# Substitutions in a minibinder against translation initiation factor IF-1

The target was translation initiation factor IF-1 from Candidatus Shapirobacteria.

Target sequence: MKEAQVKGTVTEVLPDQLFRVKLEDGRVIVCYLAGKLKMHHIRCLAGDTVSLVLSPDGNKGRITYRG

Starting binder, 94 residues: SVVEEIKEKFRELFEEVKKVEDFDKEYDYYDNKFFRIITGYDFEDARKAFNEVLEEVIKEGNRKLIPLVAILGATVAASEKEIERLDKIYDKYN

Computed backbone of the complex, before any changes:
């Protein structure tokens, strides 16, 4: 029902406003920054802790911040 | 084509968004639906499809819908220039 959020650490800032994030379970995935955050000029740097929602297959993430 | 397939999914999503009474409250739900669409395709195809549908939405002139589409679509913005363009669209109609 409500989307489960997971935590991760940004390991790399990628081109095209994308981010590599290491999840608590050790997986590393590519994440998008939610459009609302981009429009408010929120930036993520390597080392930052983020909250995110996983894609259905678990291979991508959408960074939502701590909400 | 793949781009046209994505555009149709965006059109369907934005028809739902058009009917939303309190978008600030519903933002995360629709942001997640947008996200689910784009993760099913190549990033560049999704970005192209979004930009084309954005032009369609602007042409329709629905002042309530346009800023909502801009903030959702910022998810596929690849540069600060693209983010600024969407921000200007948002401010113009909001």
């Amino acid at each position: 029902m409500k989307e489960a959020q997971v935590k991760g650490t940004v390991t790399e800032v990628l081109p095209d406003q994308l981010f590599r994030v290491k999840l608590e379970d050790g997986r590393v995935i590519v994440c998008y920054l939610a459009g609302k955050l981009k429009m408010h000029h929120i930036r993520c740097l390597a080392g930052d802790t983020v909250s995110l929602v996983l894609s259905p297959d678990g291979n991508k993430g959408r960074i939502t911040y701590r909400g | 084509s793949v781009v046209e397939e994505i555009k149709e999914k965006f059109r369907e999503l934005f028809e739902e968004v058009k009917k939303v009474e309190d978008f600030d409250k519903e933002y995360d739900y629709y942001d997640n639906k947008f996200f689910r669409i784009i993760t099913g395709y190549d990033f560049e195809d999704a970005r192209k499809a979004f930009n084309e549908v954005l032009e369609e939405v602007i042409k329709e002139g629905n002042r309530k819908l346009i800023p909502l589409v801009a903030i959702l679509g910022a998810t596929v913005a690849a540069s600060e220039k693209e983010i600024e363009r969407l921000d200007k669209i948002y401010d113009k109609y909001n």

No experiment stands behind the structures or binding outcomes described here; all are computed predictions.

## Step 1: Ala74 to Lys

Binder Ala74, in helix 4, lay against target Gly35 and Met39, and its backbone hydrogen-bonded to target Lys38. With lysine there, predicted binding went down relative to the parent, the best design so far.

Lys74 kept those contacts and added packing against Lys38, but binder Ile71 and Leu86 lost touch with target Lys36 and Met39, respectively. A positive charge may have been unwelcome on this lysine-bearing target helix. Alanine stayed.

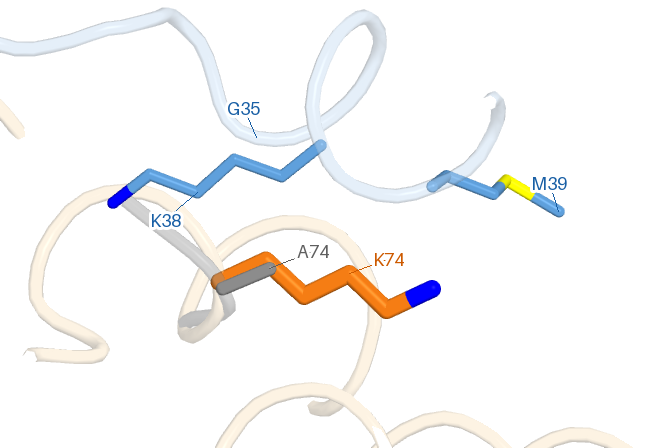
Ala74 to Lys beside target Gly35, Lys38 and Met39, with the old side chain gray, the new one orange and target residues blue. Here and below, any dashes link polar atoms that lie close in one sampled model; the text goes by what most predictions agree on, which may be fewer bonds.

## Step 2: Thr39 to Val

Binder Thr39, in helix 2, rested on target Ser55 and Lys60. By the model's reckoning, the valine variant was a stronger binder than the parent.

Val39 touched the same two residues. Valine has nearly threonine's shape, with a methyl replacing the hydroxyl, so the gain plausibly came from removing a polar group that had no hydrogen-bond partner on the target. This variant became the parent.

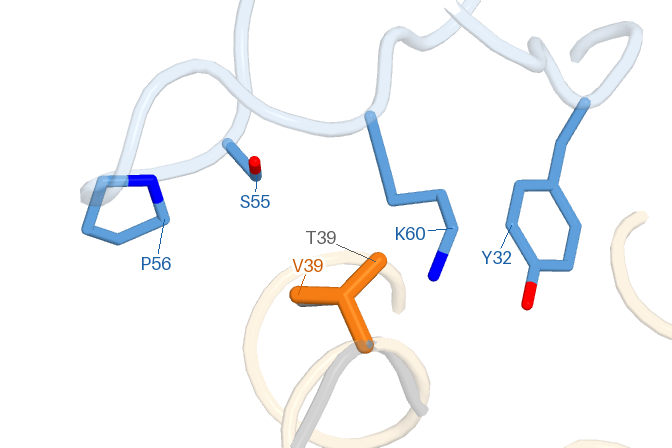
Thr39 to Val with target Tyr32, Ser55, Pro56 and Lys60.

## Step 3: Arg36 to Glu and Phe43 to Arg

Binder Arg36, in helix 2, touched target Pro56, while Phe43, in helix 3, lay against target Asp16 and Tyr32. Against the parent, the pair was computed to bind more strongly.

Glu36 still touched Pro56. Arg43 kept both phenylalanine contacts, reached target Leu18 and hydrogen-bonded to the Asp16 backbone, though it came near the like charge of target Lys38. Binder Val39 shifted from Ser55 to Tyr32, and binder Tyr27 gained a bond to the target's Gly35 backbone. Arginine's long stem and polar tip may have suited this mixed patch, but neither substitution was tested alone. Both were carried forward.

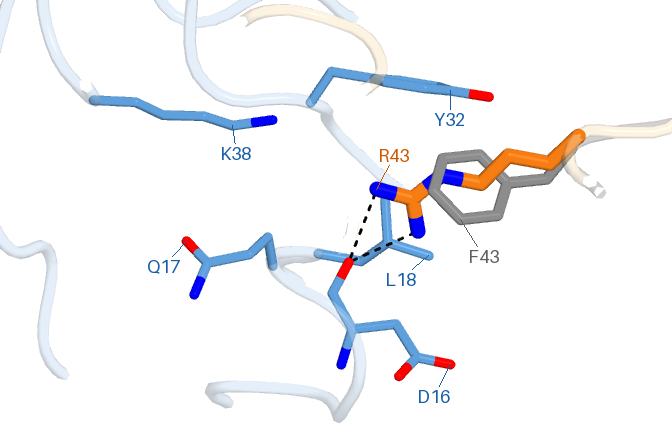
Phe43 to Arg with target Asp16, Gln17, Leu18, Tyr32 and Lys38.

## Step 4: Val39 to Ile and Glu80 to Val

Binder Val39 sat against target Tyr32 and Lys60; Glu80, in helix 5, only grazed target Gln17. The variant was expected to bind far more weakly than the parent.

The complex could not be placed reliably, so there were no new contacts to interpret. Isoleucine might have crowded a snug site, or valine might have destabilized helix 5. Both were dropped.

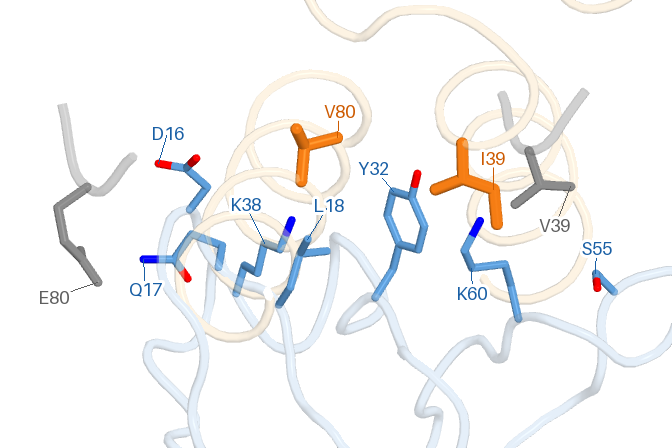
Val39 to Ile and Glu80 to Val, overlaid on the parent's pose, near target Asp16, Gln17, Tyr32 and Lys60.

## Step 5: Val39 to Thr and Tyr90 to Asp

Binder Val39 contacted target Tyr32 and Lys60, and Tyr90, in helix 5, leaned on target Met39. Relative to the parent, these substitutions weakened the modelled interaction.

Thr39 moved from Tyr32 back to Ser55. Asp90 still touched Met39, but a small carboxylate is a poor cover for methionine. Step 2 suggested that threonine bore some of the cost; aspartate's share remained unknown. The parent stood.

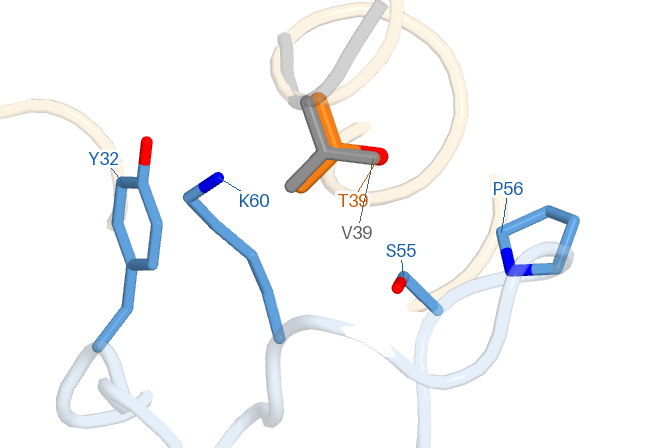
Val39 to Thr with target Tyr32, Ser55, Pro56 and Lys60.

## Step 6: Tyr27 to Arg and Ala74 to Gly

Binder Tyr27, in helix 2, hydrogen-bonded to the backbone of target Gly35 and Lys36 and lay along Lys36. Ala74 met target Gly35, Lys38 and Met39. Introduced together, the substitutions severely impaired predicted binding.

No dependable binding arrangement emerged. Arginine would have brought positive charge toward Lys36, while glycine would have removed a packing methyl and loosened helix 4. Either could have been responsible, and neither was kept.

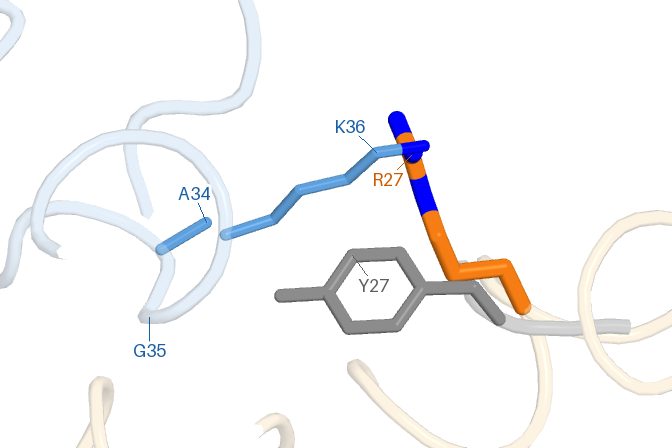
Tyr27 to Arg, overlaid on the parent's pose, with target Ala34, Gly35 and Lys36.

## Step 7: Ala74 to His

Binder Ala74 nestled against target Gly35 and Met39, with its backbone bonded to target Lys38. With histidine, predicted binding stayed about level with the parent's.

His74 added packing against Lys38, and binder Asp24 formed a salt bridge with target Lys36, while binder Asp87 lost target Met39. The site apparently had room for a larger, mostly neutral side chain, suggesting that lysine's problem in step 1 was charge more than bulk. Alanine was retained.

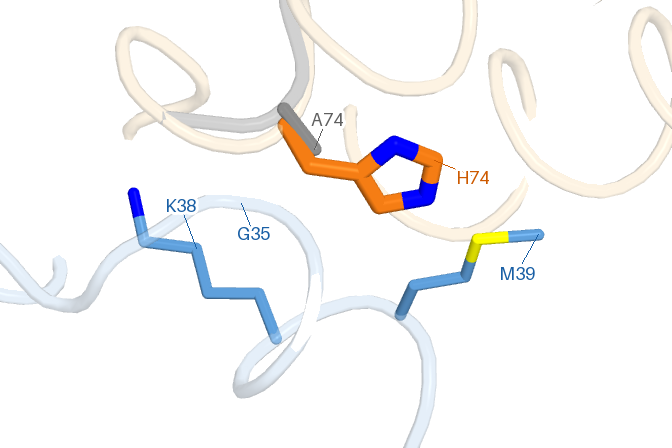
Ala74 to His with target Gly35, Lys38 and Met39.

## Step 8: Glu36 to Phe and Ala70 to Gln

Binder Glu36 touched target Pro56, and Ala70, in helix 4, just brushed target Met39. By the model's reckoning, the variant was a much weaker binder than the parent.

Phe36 reached target Ser55 as well as Pro56, whereas Gln70 made no stable target contact. These contacts did not explain so large a drop. Both substitutions were discarded.

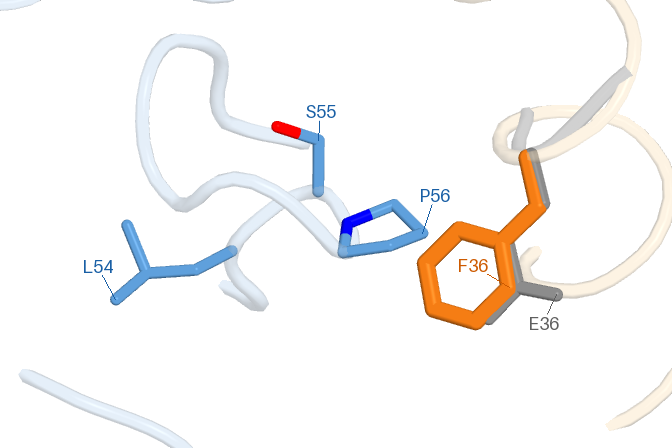
Glu36 to Phe with target Leu54, Ser55 and Pro56.

## Step 9: Asp31 to Glu

Binder Asp31, in helix 2, lay against target Arg62 and formed a salt bridge with it. Compared with the parent, glutamate came out weaker in the prediction.

Glu31 kept the bridge, touched target Ala34 and hydrogen-bonded to the backbone of target Gly35 and Lys36. However, binder Tyr27 lost its Gly35 bond and Val39 left target Tyr32. The longer side chain may have competed with Tyr27, gaining contacts at the expense of the existing fit. Aspartate stayed.

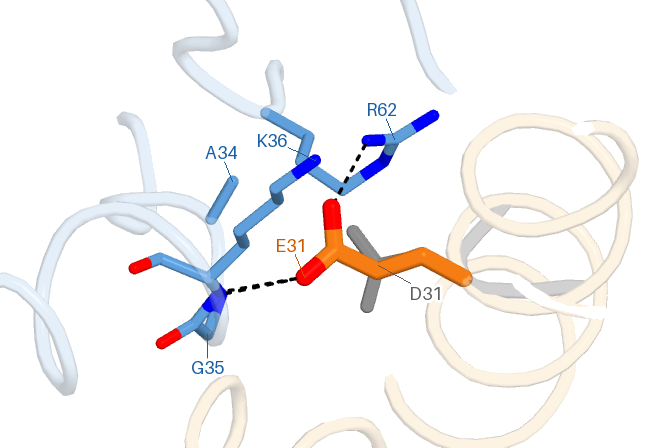
Asp31 to Glu with target Ala34, Gly35, Lys36 and Arg62.

## Step 10: Asn32 to Thr and Ile71 to Val

Binder Asn32, in helix 2, touched target Glu3 and Arg62 and hydrogen-bonded to the latter. Ile71, in helix 4, rested on target Lys36 and Met39. Weaker binding than the parent's was expected for this variant.

Thr32 kept the hydrogen bond but no longer packed against Arg62. Val71 kept both partners with one carbon fewer. Shortening two side chains may have loosened the interface, though their effects could not be separated. Neither was adopted.

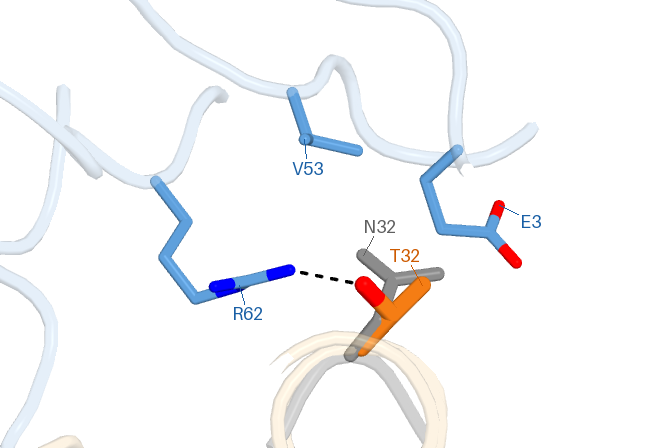
Asn32 to Thr with target Glu3, Val53 and Arg62.

## Step 11: Arg43 to Tyr and Ile83 to Lys

Binder Arg43 bonded to the target's Asp16 backbone and lay across Asp16, Leu18 and Tyr32. Ile83, in helix 5, contacted target Gln17, Lys38 and Met39. The pair made the modelled interaction far weaker than the parent's.

Tyr43 kept the backbone bond but lost Leu18. Lys83 hydrogen-bonded to target His41 but gave up Gln17 and Met39. Reduced nonpolar packing and another positive charge beside Lys38 were both plausible causes. The parent was unchanged.

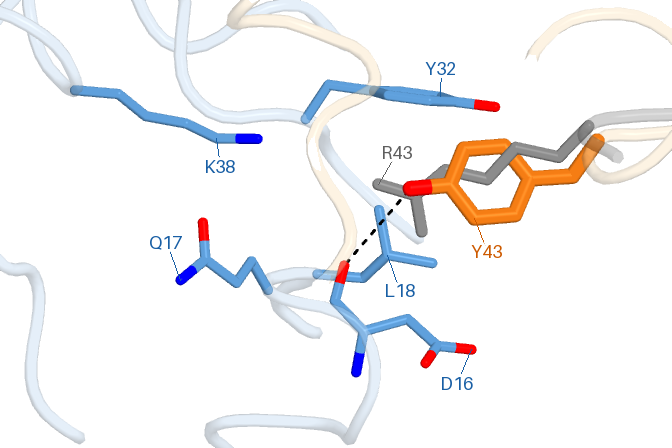
Arg43 to Tyr with target Asp16, Gln17, Leu18, Tyr32 and Lys38.

## Step 12: Asp28 to Phe

Binder Asp28, in helix 2, formed a salt bridge with target Arg62. Introducing phenylalanine sharply impaired predicted binding.

The ring only skimmed target Glu3, Gln5, Val53, Arg62 and Thr64, and binder Phe35 lost target Lys60. A charge pair had been traded for a hydrophobic group with little to bury against, which likely explained the loss. Aspartate was kept.

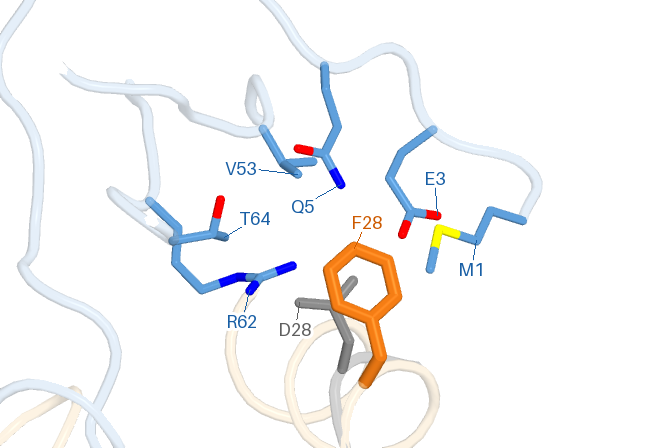
Asp28 to Phe with target Glu3, Gln5, Val53, Arg62 and Thr64.

## Step 13: Phe35 to Tyr and Ile83 to Val

Binder Phe35, in helix 2, sat among target Tyr32, Ser55, Lys60, Gly61 and Arg62. Ile83 touched target Gln17, Lys38 and Met39. With both replaced, predicted binding fell far below the parent's.

Tyr35 hydrogen-bonded to the Lys60 and Gly61 backbone but lost packing against Tyr32 and Lys60. Val83 reached only Lys38. The new bonds apparently did not make up for poorer packing at the two sites. Both substitutions were dropped.

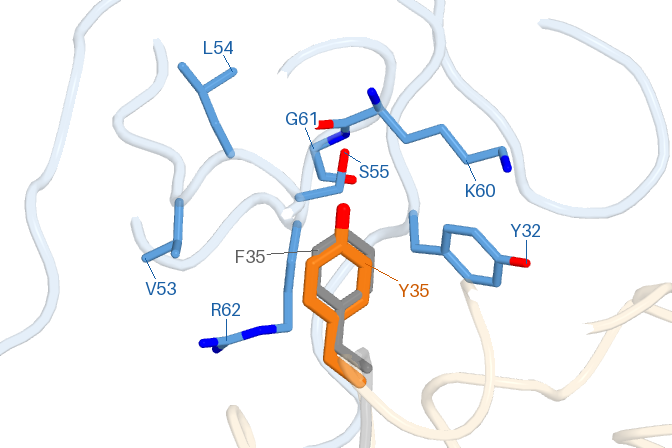
Phe35 to Tyr with target Tyr32, Ser55, Lys60, Gly61 and Arg62.

## Step 14: Asp31 to Glu and Thr75 to Gln

Binder Asp31 paired with target Arg62. Thr75, in helix 4, touched target Tyr32, hydrogen-bonded to the Gly35 backbone and bonded through its own backbone to Lys38. The model rated the variant a far weaker binder than the parent.

Glu31 behaved as in step 9. Gln75 kept the Lys38 bond and touched target Ala34, but lost Tyr32 and Gly35. Since Glu31 alone had cost less, glutamine probably added damage by removing threonine's compact, well-placed hydroxyl. The parent stood.

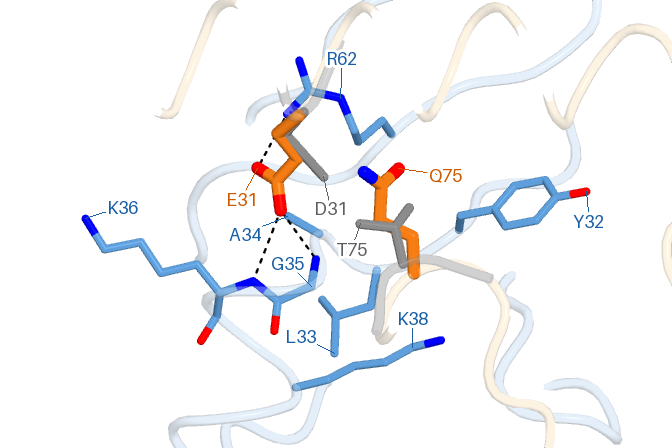
Asp31 to Glu and Thr75 to Gln with target Tyr32, Ala34, Gly35, Lys38 and Arg62.

## Step 15: Phe35 to Tyr and Ala78 to Lys

Binder Phe35 lay between target Tyr32 and Ser55, Lys60, Gly61 and Arg62. Ala78, in a loop, touched target Asp16. Against the parent, the pair was computed to be much weaker.

Lys78 formed a salt bridge with Asp16. Tyr35 bonded to the Gly61 backbone but again lost packing against Lys60. Two large drops sharing Tyr35 suggested that its hydroxyl fitted poorly, although it was never tested alone. Neither substitution was kept.

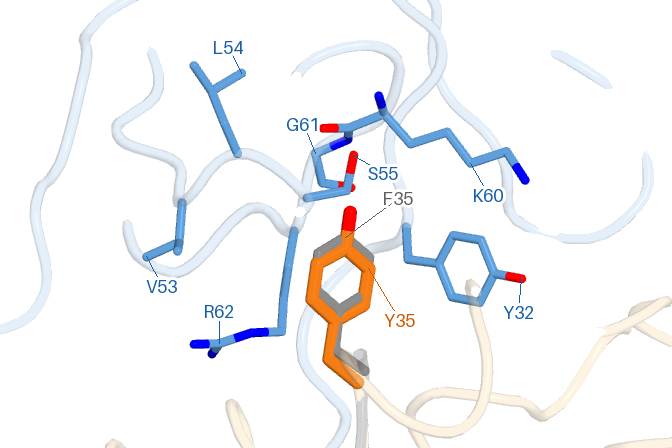
Phe35 to Tyr with target Tyr32, Leu54, Ser55, Lys60, Gly61 and Arg62.

## Step 16: Ile71 to Leu and Val76 to Leu

In binder helix 4, Ile71 rested on target Lys36 and Met39, while Val76 scarcely reached target Lys38. The double-leucine variant was expected to bind more strongly than the parent.

Both leucines kept their predecessors' contacts, and the backbone of binder Asp28 gained a hydrogen bond to target Arg62. The contacts explained little. Leucine favors helices more than isoleucine or valine does, so a steadier helix 4 was one possibility. The pair was carried forward.

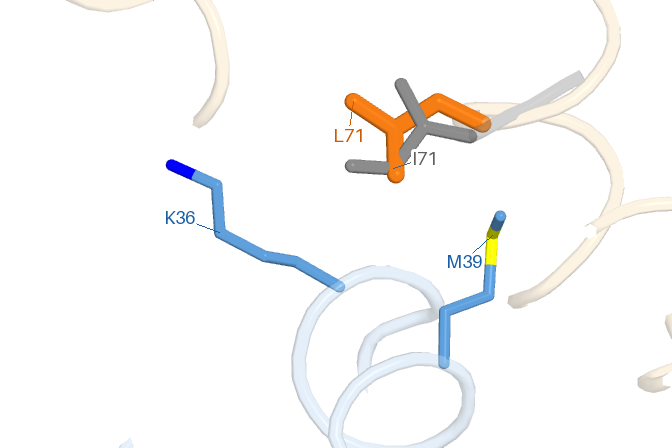
Ile71 to Leu with target Lys36 and Met39.

## Step 17: Tyr27 to Asp and Glu36 to Tyr

Binder Tyr27 lay along target Lys36 and bonded to the Gly35 and Lys36 backbone; Glu36 touched target Pro56. Relative to the new parent, these substitutions weakened the predicted interaction.

Asp27 gained a salt bridge with Lys36 but lost the packing and both backbone bonds. Tyr36 added target Ser55 and a hydrogen bond to target Glu3. The gains may not have repaid the loss of Tyr27, though either substitution could have contributed. Both were discarded.

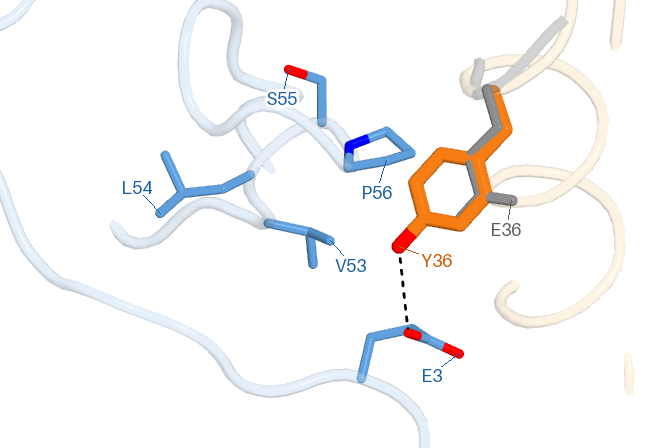
Glu36 to Tyr with target Glu3, Ser55 and Pro56.

## Step 18: Leu86 to Lys

Binder Leu86, in helix 5, made only glancing contact with target Met39. Introducing lysine impaired modelled binding.

Lys86 was equally marginal, while binder Arg43 stopped packing against target Asp16. The local contacts offered no explanation; leucine may have supported the binder's own fold. It was retained.

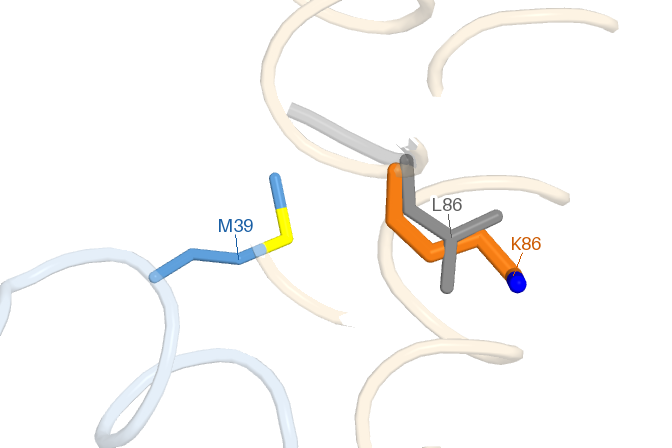
Leu86 to Lys with target Met39.

## The resulting design

The best design came from step 16 and carried Arg36 to Glu, Thr39 to Val, Phe43 to Arg, Ile71 to Leu and Val76 to Leu. It was predicted to bind far better than the start, with a confidently modelled interface.

Final sequence: SVVEEIKEKFRELFEEVKKVEDFDKEYDYYDNKFFEIIVGYDREDARKAFNEVLEEVIKEGNRKLIPLVALLGATLAASEKEIERLDKIYDKYN

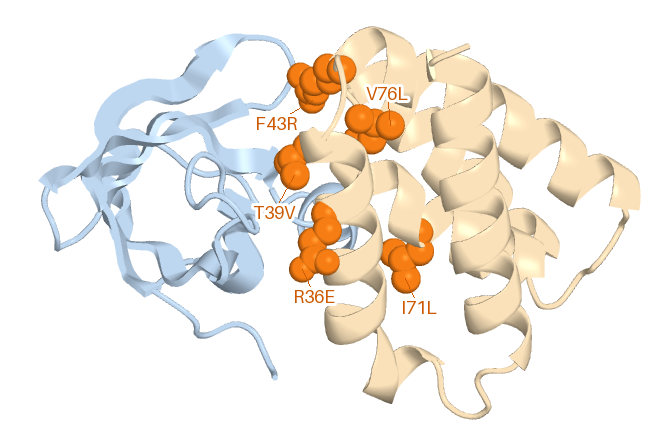
The final complex, with the target pale blue, the binder pale orange and side chains differing from the start as orange spheres.

## What the predictions favored for this target

Around target Arg62, the predictions favored short polar partners: binder Asp28 and Asp31 for salt bridges and Asn32 for a hydrogen bond. Beside them, the patch around target Tyr32 and Lys60 suited nonpolar Phe35 and compact Val39. Binder Arg43, adopted together with Glu36, supplied both packing and a backbone bond at target Asp16.

Along the target helix from Gly35 to Met39, the preferred designs used the hydroxyls of binder Tyr27 and Thr75 to bond to the backbone. Binder Leu71, Ala74, Ile83 and Tyr90 covered target Met39, with histidine tolerated at 74.

The predictions disfavored lysine at binder positions 74 and 86, a longer acid at 31 and phenylalanine at 28. With less certainty, because they came in pairs, they also argued against tyrosine at 35, glutamine at 75 and replacing Tyr27 or Ile83. Extra hydrogen bonds and salt bridges were no guarantee of better predicted binding when existing packing was lost.